Editing a nanobody against a VCBS repeat-containing protein

The starting design is a 118-residue nanobody modelled against a VCBS repeat-containing protein from Bdelloidea, possibly a single domain of it.

Target sequence: MVAVHLNPGNNTFNAETLYSTGSDPRSIAVVDVNGDNKPDIVVANTGSNNVGIFLNTGTGTFSAQTTYPVGSDPYSVAVVDVNSDNKPDIIVANLSDNTVGVLLHC

Starting nanobody: EVQLVESGGGLVQPGGSLRLSCTASGMSSHFIMMGWYRQAPGNQRELAATIDSHGGTMYADSVKGRFTISRDKNTVYLQMNSLKPEDTAVYYCHLVTFSSSSSLAIYWGQGTQVTVSS

Structure prediction before any mutation:
Amino acid sequence: MVAVHLNPGNNTFNAETLYSTGSDPRSIAVVDVNGDNKPDIVVANTGSNNVGIFLNTGTGTFSAQTTYPVGSDPYSVAVVDVNSDNKPDIIVANLSDNTVGVLLHC
Amino acid sequence: EVQLVESGGGLVQPGGSLRLSCTASGMSSHFIMMGWYRQAPGNQRELAATIDSHGGTMYADSVKGRFTISRDKNTVYLQMNSLKPEDTAVYYCHLVTFSSSSSLAIYWGQGTQVTVSS
């Protein structure tokens, strides 16, 4: 979904752009996931049982999300290098499963 | 309705300093990140600095060590030191926040001109 909001031309301009997430997004991490030194967005889509990744295009806009299935009711995401490959990995706490998922950067 | 109010900017000599601010109002949910993108004439808009809701920061390589982003509630500040002519651009406040239960929204400020010239 994309919306353009044109402000009146006499002072403040506020443009709005919308990006679809999965259902009930709860937790967000802001991190460079693809090595381009731009802040990307990782979201826990609690209602859709997946993690969404929005890649920053470099100009402050984002790609459509790419989703990765995880356990039930993902509630929290964190980004850390868990396998010592010097690349960020995504850790997800799954509330209903009482589990932790790991999405390894290949 | 979300609104971003920017202030600061202006003309400064090389080596000088400026401080930009951006205040967000009307948000109904968590902000995800705020910061500045800048656009010089003839160029694409590019990242200058961002700060997320947990205090994490990210800077373009070209400004590291000279710019510092900080946050006080719904206001973010960009302290720009050791300014160079290459920093001349319009600086746009950038806000990412939740818009509804299934969308993210991006908002842009009106832009603040920074000119570094002798």

Numbering runs sequentially along each chain and follows no antibody scheme. The binder's CDR3 loop lies alongside a target strand and the loop after it, with binder Ser102, Leu104 and Ile106 making backbone hydrogen bonds to target Thr21, Tyr19 and Thr17, respectively. Binder Ile32, Met33, Val96, Phe98 and Leu104 cover a hydrophobic surface that includes target Ile28, Val30, Ile41, Phe54 and Phe62. CDR2 meets the target loop around Pro39, while framework residues meet the one around Gly60. All structures and changes in binding described here are computed predictions, not measurements.

1. What follows from Leu104→Glu in CDR3? Prediction: the variant comes out far behind the starting design. Binder Leu104 rests against target Thr21, Ile41 and Phe54, and a charged carboxylate is probably costly to bury in such nonpolar surroundings. The variant cannot be placed reliably, so its contacts are unknown. The starting design remains the running best.

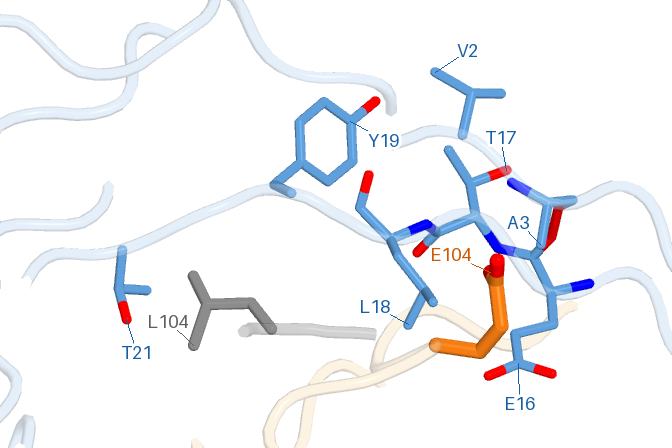
Leu104→Glu is laid onto the earlier pose, with the old side chain gray, the new one orange and target residues, including Thr17, Tyr19 and Thr21, blue. The close-ups each come from a single predicted structure, whose polar contacts are dashed; the text goes by what most predictions agree on, which may be fewer bonds.

2. How does Ile106→Val in CDR3 fare? Prediction: it comes out ahead and becomes the running best. Valine is a carbon smaller but likewise β-branched and suited to a strand. It keeps the backbone pairing with target Thr17 and the contacts with target Tyr19 and Phe62, so these do not explain the gain. Elsewhere, binder Tyr59 adds a backbone hydrogen bond to target Asn37, and binder Trp108 reaches target Thr59.

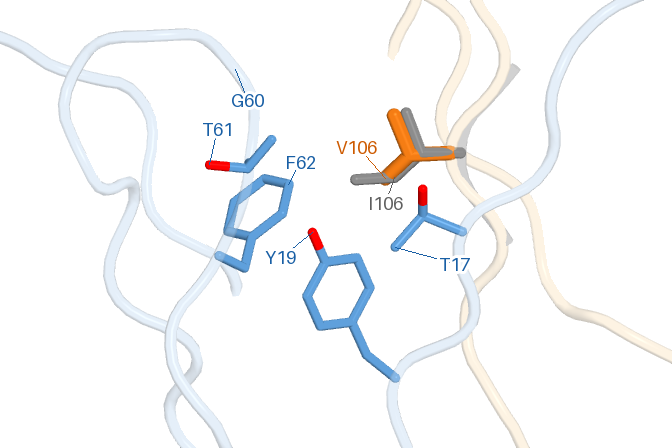
Ile106→Val is shown beside target Thr17, Tyr19 and Phe62.

3. What if CDR3 takes Ser102→His, Ser103→His and Leu104→Ile? Prediction: the variant draws level with the running best and is not kept. Binder His102 preserves the backbone bonds to target Thr21, and His103 gains contact with target Leu18. Binder Ile104 holds on to target Tyr19, Thr21 and Phe54 but loses Ile41. Backbone pairing apparently survives these side-chain changes, though individual effects could cancel.

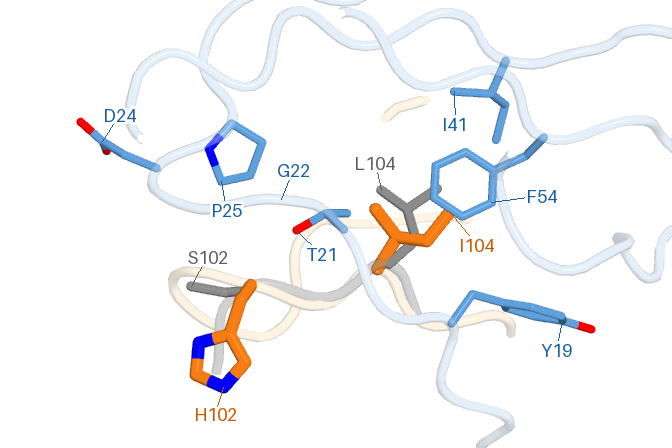
Leu104→Ile and Ser102→His appear with target Tyr19, Thr21, Ile41 and Phe54.

4. What does His94→Leu do at the base of CDR3? Prediction: it puts the design far behind the running best and is discarded. Binder His94 lies against target Gly60 and hydrogen-bonds to its backbone. Leucine's side chain cannot make that bond, a plausible cause of the setback, although no dependable pose emerges to confirm it.

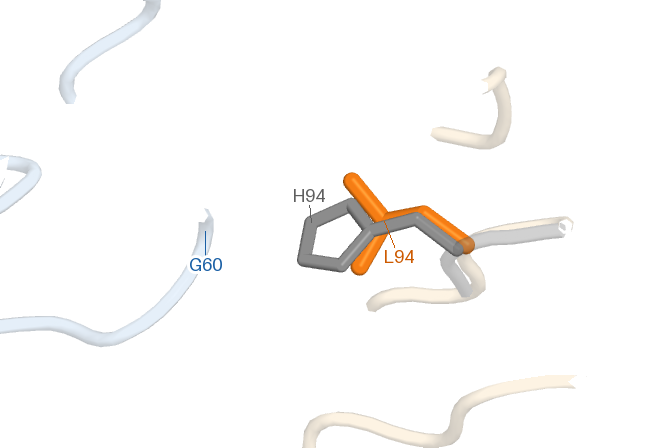
His94→Leu is overlaid on the earlier pose next to target Gly60.

5. How do Met58→Tyr in CDR2 and Ser103→Leu and Val106→Ser in CDR3 fare together? Prediction: they come out behind, and the running best stands. Binder Tyr58 keeps target Pro39 and bonds to the Val30 backbone, but gives up methionine's contacts with target Val31, Asp32 and Lys38. Binder Leu103, like serine, only grazes the target. Binder Ser106 retains its backbone pairing but loses target Tyr19 and Phe62. Uncovering those rings may be costly, though no edit is isolated.

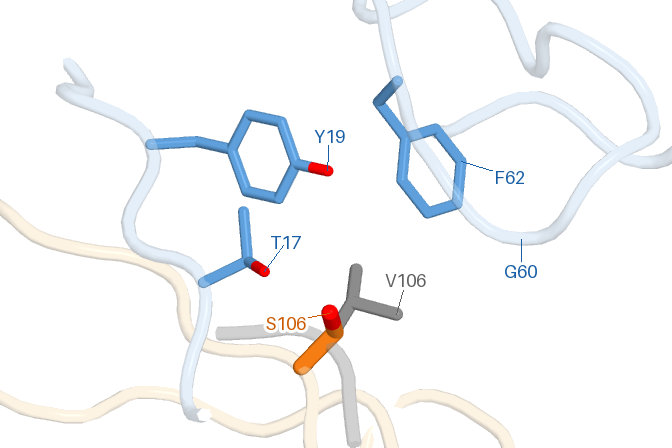
Val106→Ser is drawn among target Thr17, Tyr19 and Phe62.

6. What comes of Ile32→Trp in CDR1? Prediction: the variant moves ahead and is the new running best. Binder Ile32 rests on target Ile28, which the tryptophan hardly reaches. Instead, binder Phe31 settles against target Arg26, Ser27 and Ile28, while binder Met33, Asp52 and Leu104 lose packing against target Pro39, Val30 and Thr21, respectively. The bulky ring may help indirectly, by repositioning its neighbour.

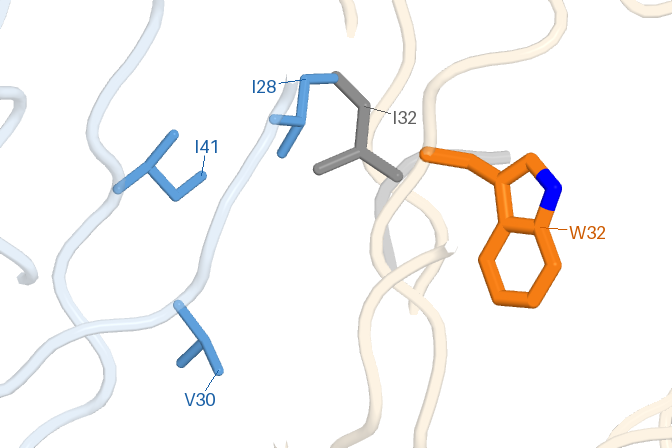
Ile32→Trp is shown with target Ile28, Val30 and Ile41.

7. Where do Met33→Phe in CDR1 and His94→Phe and Phe98→Tyr in CDR3 leave the design? Prediction: far behind the running best, so none is kept. No reliable pose is found. The edits put a rigid ring where methionine meets target Val30 and Ile41, remove histidine's means of bonding to target Gly60, and add a hydroxyl near target Pro25, Ile28 and Val43. Any could hurt, and variant 4 makes losing the histidine a reasonable suspect.

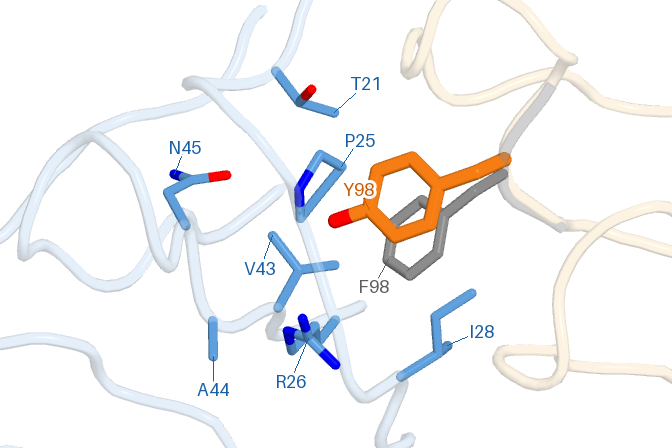
Phe98→Tyr is laid onto the earlier pose near target Pro25, Ile28 and Val43.

8. What is the effect of Ser102→Asp in CDR3? Prediction: it finishes about even with the running best and is not adopted. Aspartate keeps the backbone bonds to target Thr21, adds contact with target Ser23 and Pro25, and bonds to the target Asp24 backbone. However, binder Ser101 and Ser103 lose their bonds to target Asp24 and Thr21, respectively, so gains and losses may offset each other.

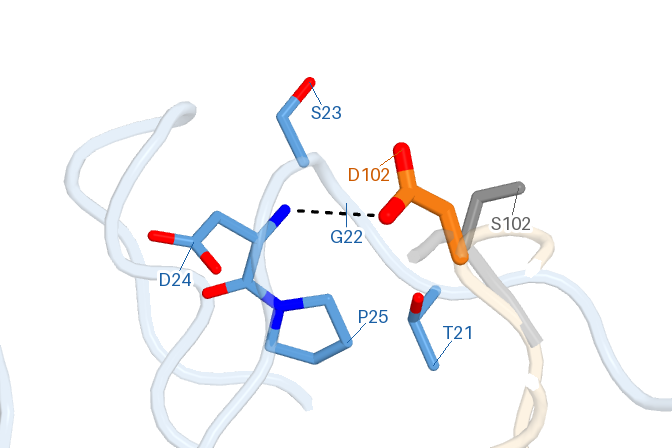
Ser102→Asp appears beside the target loop from Thr21 to Pro25.

9. What happens with Phe31→Tyr in CDR1 plus Ser102→Tyr and Leu104→Phe in CDR3? Prediction: the variant falls far behind, leaving the running best unchanged. Beforehand, binder Phe31 covers target Arg26 to Ile28, binder Ser102 pairs with target Thr21, and binder Leu104 meets target Tyr19 and Phe54. Two new rings might crowd the paired stretch of CDR3, but without a trustworthy pose the cause stays open.

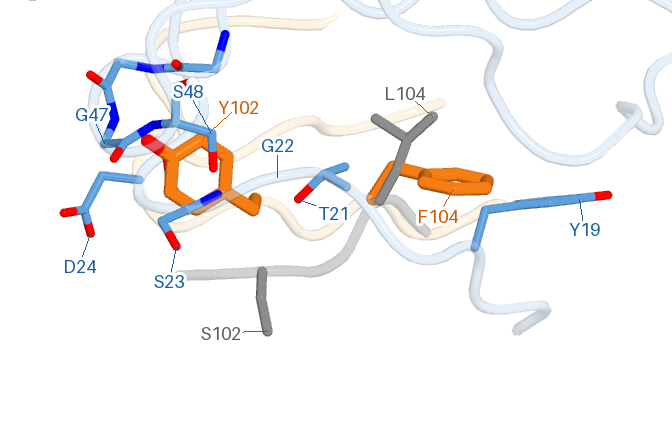
Leu104→Phe and Ser102→Tyr are overlaid on the earlier pose with target Tyr19, Thr21, Asp24 and Asn45.

10. How does the design respond to Phe31→Leu, Asp52→Gln and Ser103→Arg, one in each CDR? Prediction: it comes out behind, and the edits are dropped. Binder Leu31 keeps target Arg26 but loses Ser27 and Ile28. Binder Gln52 adds a bond to the target Ile28 backbone, while Arg103 trades a backbone bond to target Thr21 for contact with Leu18. Binder Asp61 also loses its bond to target Asn37. Reduced coverage by CDR1 is one possible cause among several.

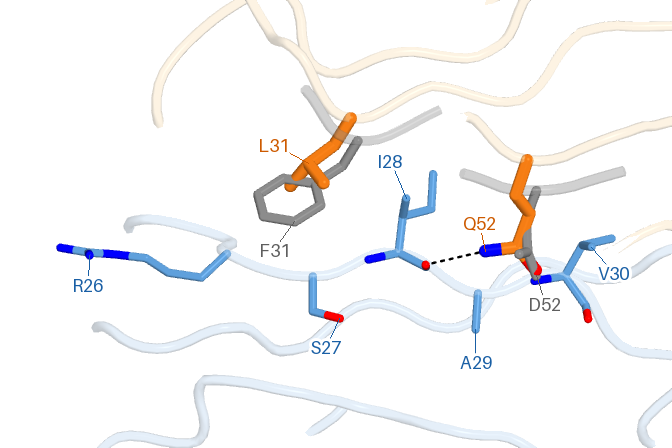
Asp52→Gln and Phe31→Leu are drawn along target Arg26 to Val30.

11. What does Thr50→Ile in CDR2 bring? Prediction: essentially a tie with the running best, which keeps threonine. Both side chains lean on target Pro39, and binder Glu1 picks up target Phe13 elsewhere. Isoleucine finds no new partner, suggesting that extra hydrophobicity offers little here.

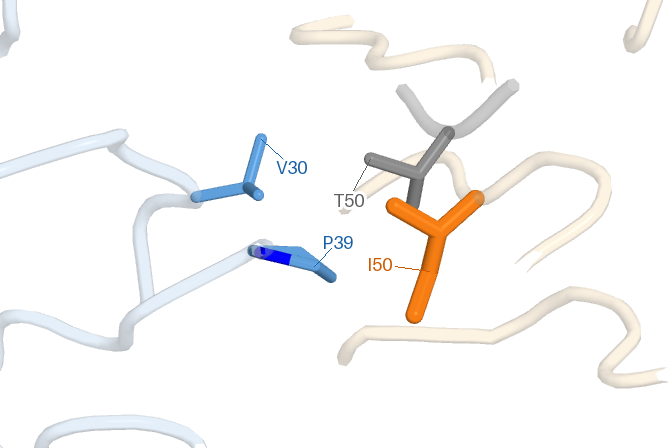
Thr50→Ile is shown near target Val30 and Pro39.

12. What results from Phe98→Leu, Ser102→Asp and Ser103→Asn in CDR3? Prediction: the variant comes out ahead, and all three edits enter the running best. Binder Leu98 covers the same target residues as phenylalanine, Pro25 to Ile28 and Val43. Binder Asp102 again engages target Ser23, Asp24 and Pro25, and Asn103 exchanges a backbone bond to target Thr21 for contact with Leu18. Binder Leu4 gains a bond to target Asn14, while Asp52 loses one to target Val30. Since the aspartate alone is neutral in variant 8, the gain seems to need at least one of its companions.

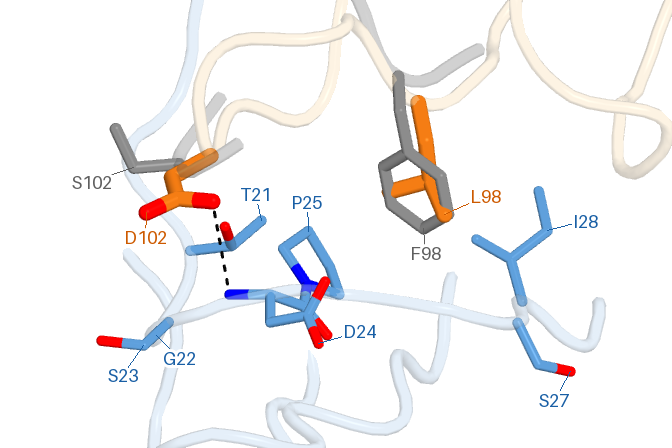
Phe98→Leu and Ser102→Asp appear with target Thr21, Asp24, Pro25 and Ile28.

13. How do Met33→Phe, Tyr59→Leu and Asp102→Gln, spread over the three CDRs, compare with the running best? Prediction: they land far behind and are not kept. Binder Phe33 retains target Val30 and Ile41 but loses Pro39, and binder Leu59 lacks the backbone bond to target Asn37. Binder Gln102 still bonds to target Thr21 but loses the backbone pairing and the hold on target Ser23 to Pro25. Several sites weaken together, so blame cannot be assigned.

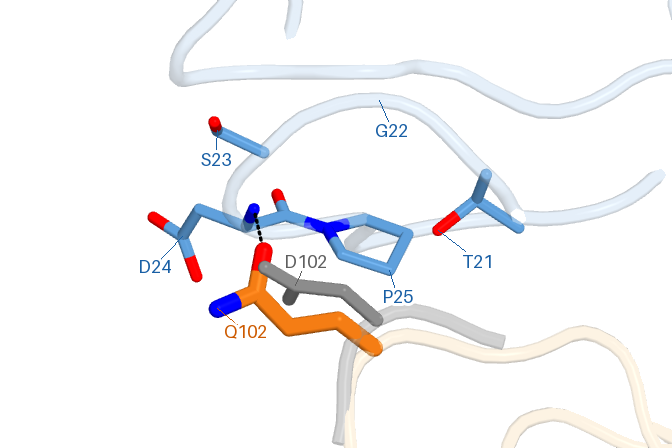
Asp102→Gln is drawn beside target Thr21 to Pro25.

14. What follows from Asn103→Pro in CDR3? Prediction: the design drops far behind, and asparagine stays. Proline still touches target Leu18, but neighbouring binder Asp102 loses its backbone pairing with target Thr21, its contact with Ser23 and its bond to Asp24. Serine, histidine and asparagine all appear compatible with this position, so proline's constrained backbone probably bends the loop out of alignment.

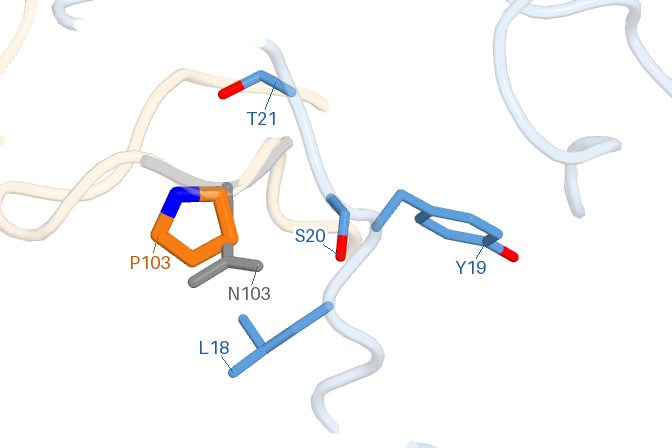
Asn103→Pro is shown along target Leu18 to Thr21.

15. What if Asp52→Asn and Tyr59→Trp in CDR2 accompany Leu98→Gln in CDR3? Prediction: the variant ends far behind the running best and is set aside. Binder Asn52 keeps target Val30, but Trp59 loses the bond to target Asn37. Binder Gln98 abandons leucine's patch and merely brushes target Pro25. The pose shifts, with binder Trp32 moving onto target Ile28 and Val43 as binder Phe31 leaves target Ser27 and Ile28. A polar amide may suit this patch poorly, though it is not tested alone.

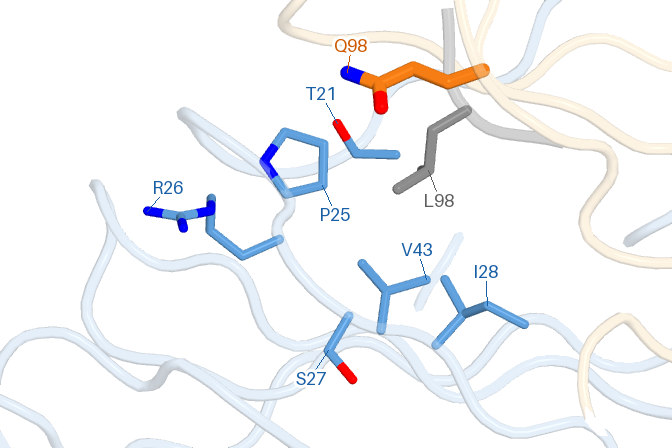
Leu98→Gln appears with target Pro25, Ile28 and Val43.

16. How does Phe31→Tyr in CDR1 fare alone? Prediction: it comes out level, and the running best keeps phenylalanine. Either ring covers target Arg26, Ser27 and Ile28, so the hydroxyl seems to matter little. This points toward the CDR3 edits as the trouble in variant 9, although the surrounding design differs.

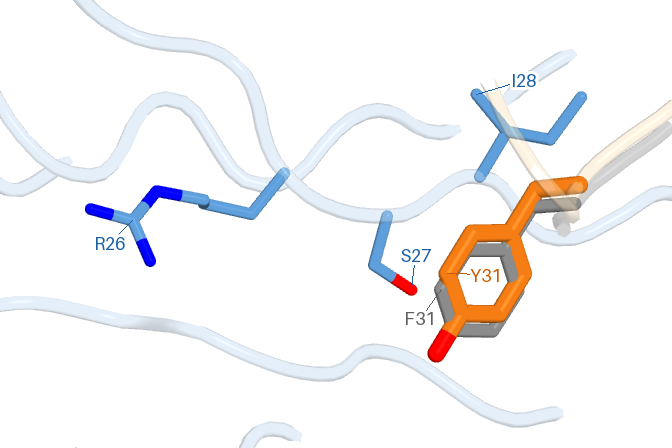
Phe31→Tyr is drawn against target Arg26, Ser27 and Ile28.

17. What comes of Tyr107→Leu in CDR3? Prediction: the variant is neither ahead nor behind, and it is not carried forward. Leucine keeps contact with target Glu16 but loses tyrosine's hydrogen bond to it, and binder Tyr59 loses its bond to target Asn37. Neither bond appears essential, perhaps because water can satisfy the same groups.

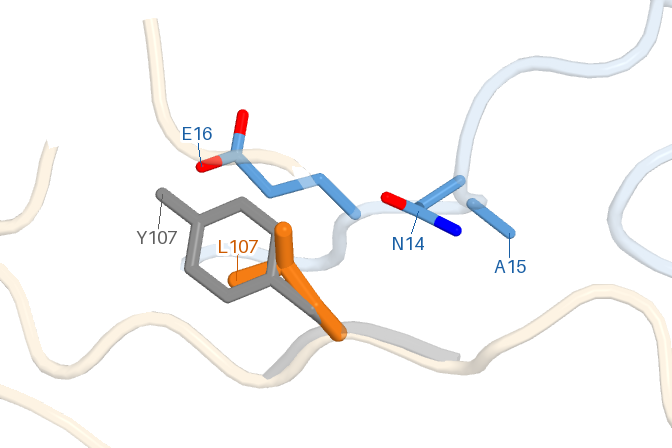
Tyr107→Leu is shown beside target Asn14, Ala15 and Glu16.

The overall best is variant 12, carrying Ile32→Trp, Phe98→Leu, Ser102→Asp, Ser103→Asn and Ile106→Val. It comes out far ahead of the starting design in the prediction, and its interface is modelled with confidence.

Final nanobody: EVQLVESGGGLVQPGGSLRLSCTASGMSSHFWMMGWYRQAPGNQRELAATIDSHGGTMYADSVKGRFTISRDKNTVYLQMNSLKPEDTAVYYCHLVTLSSSDNLAVYWGQGTQVTVSS

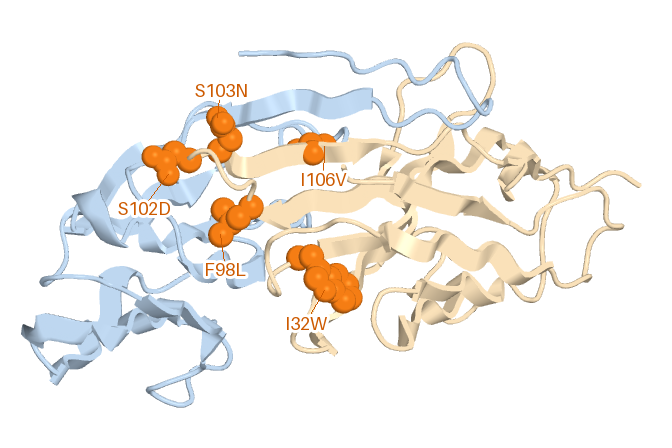
The whole final complex shows the target in pale blue, the binder in pale orange and the side chains that differ from the start as orange spheres.

The predictions favor a binder whose CDR3 backbone pairs with target Thr21, Tyr19 and Thr17 through positions 102, 104 and 106. Aliphatic side chains suit this stretch: leucine, or perhaps isoleucine, at 104 against target Phe54, and valine at 106 against target Tyr19 and Phe62. Binder Asp102 and Asn103 are favored in combination with Leu98, which covers the patch around target Ile28 and Val43.

Around this core, the predictions favor binder His94 bonded to target Gly60, an aromatic ring at binder position 31, and tryptophan beside it at 32. Binder Met33 covers target Val30 and Ile41 in the best design, while binder positions 50 and 107 accept aliphatic replacements without predicted gain.

The clearest things to avoid in the binder are glutamate at 104, proline at 103 and leucine at 94. On the weaker evidence of combined edits, the predictions also disfavor polar side chains at 98 or 106 and phenylalanine at 33, 94 or 104.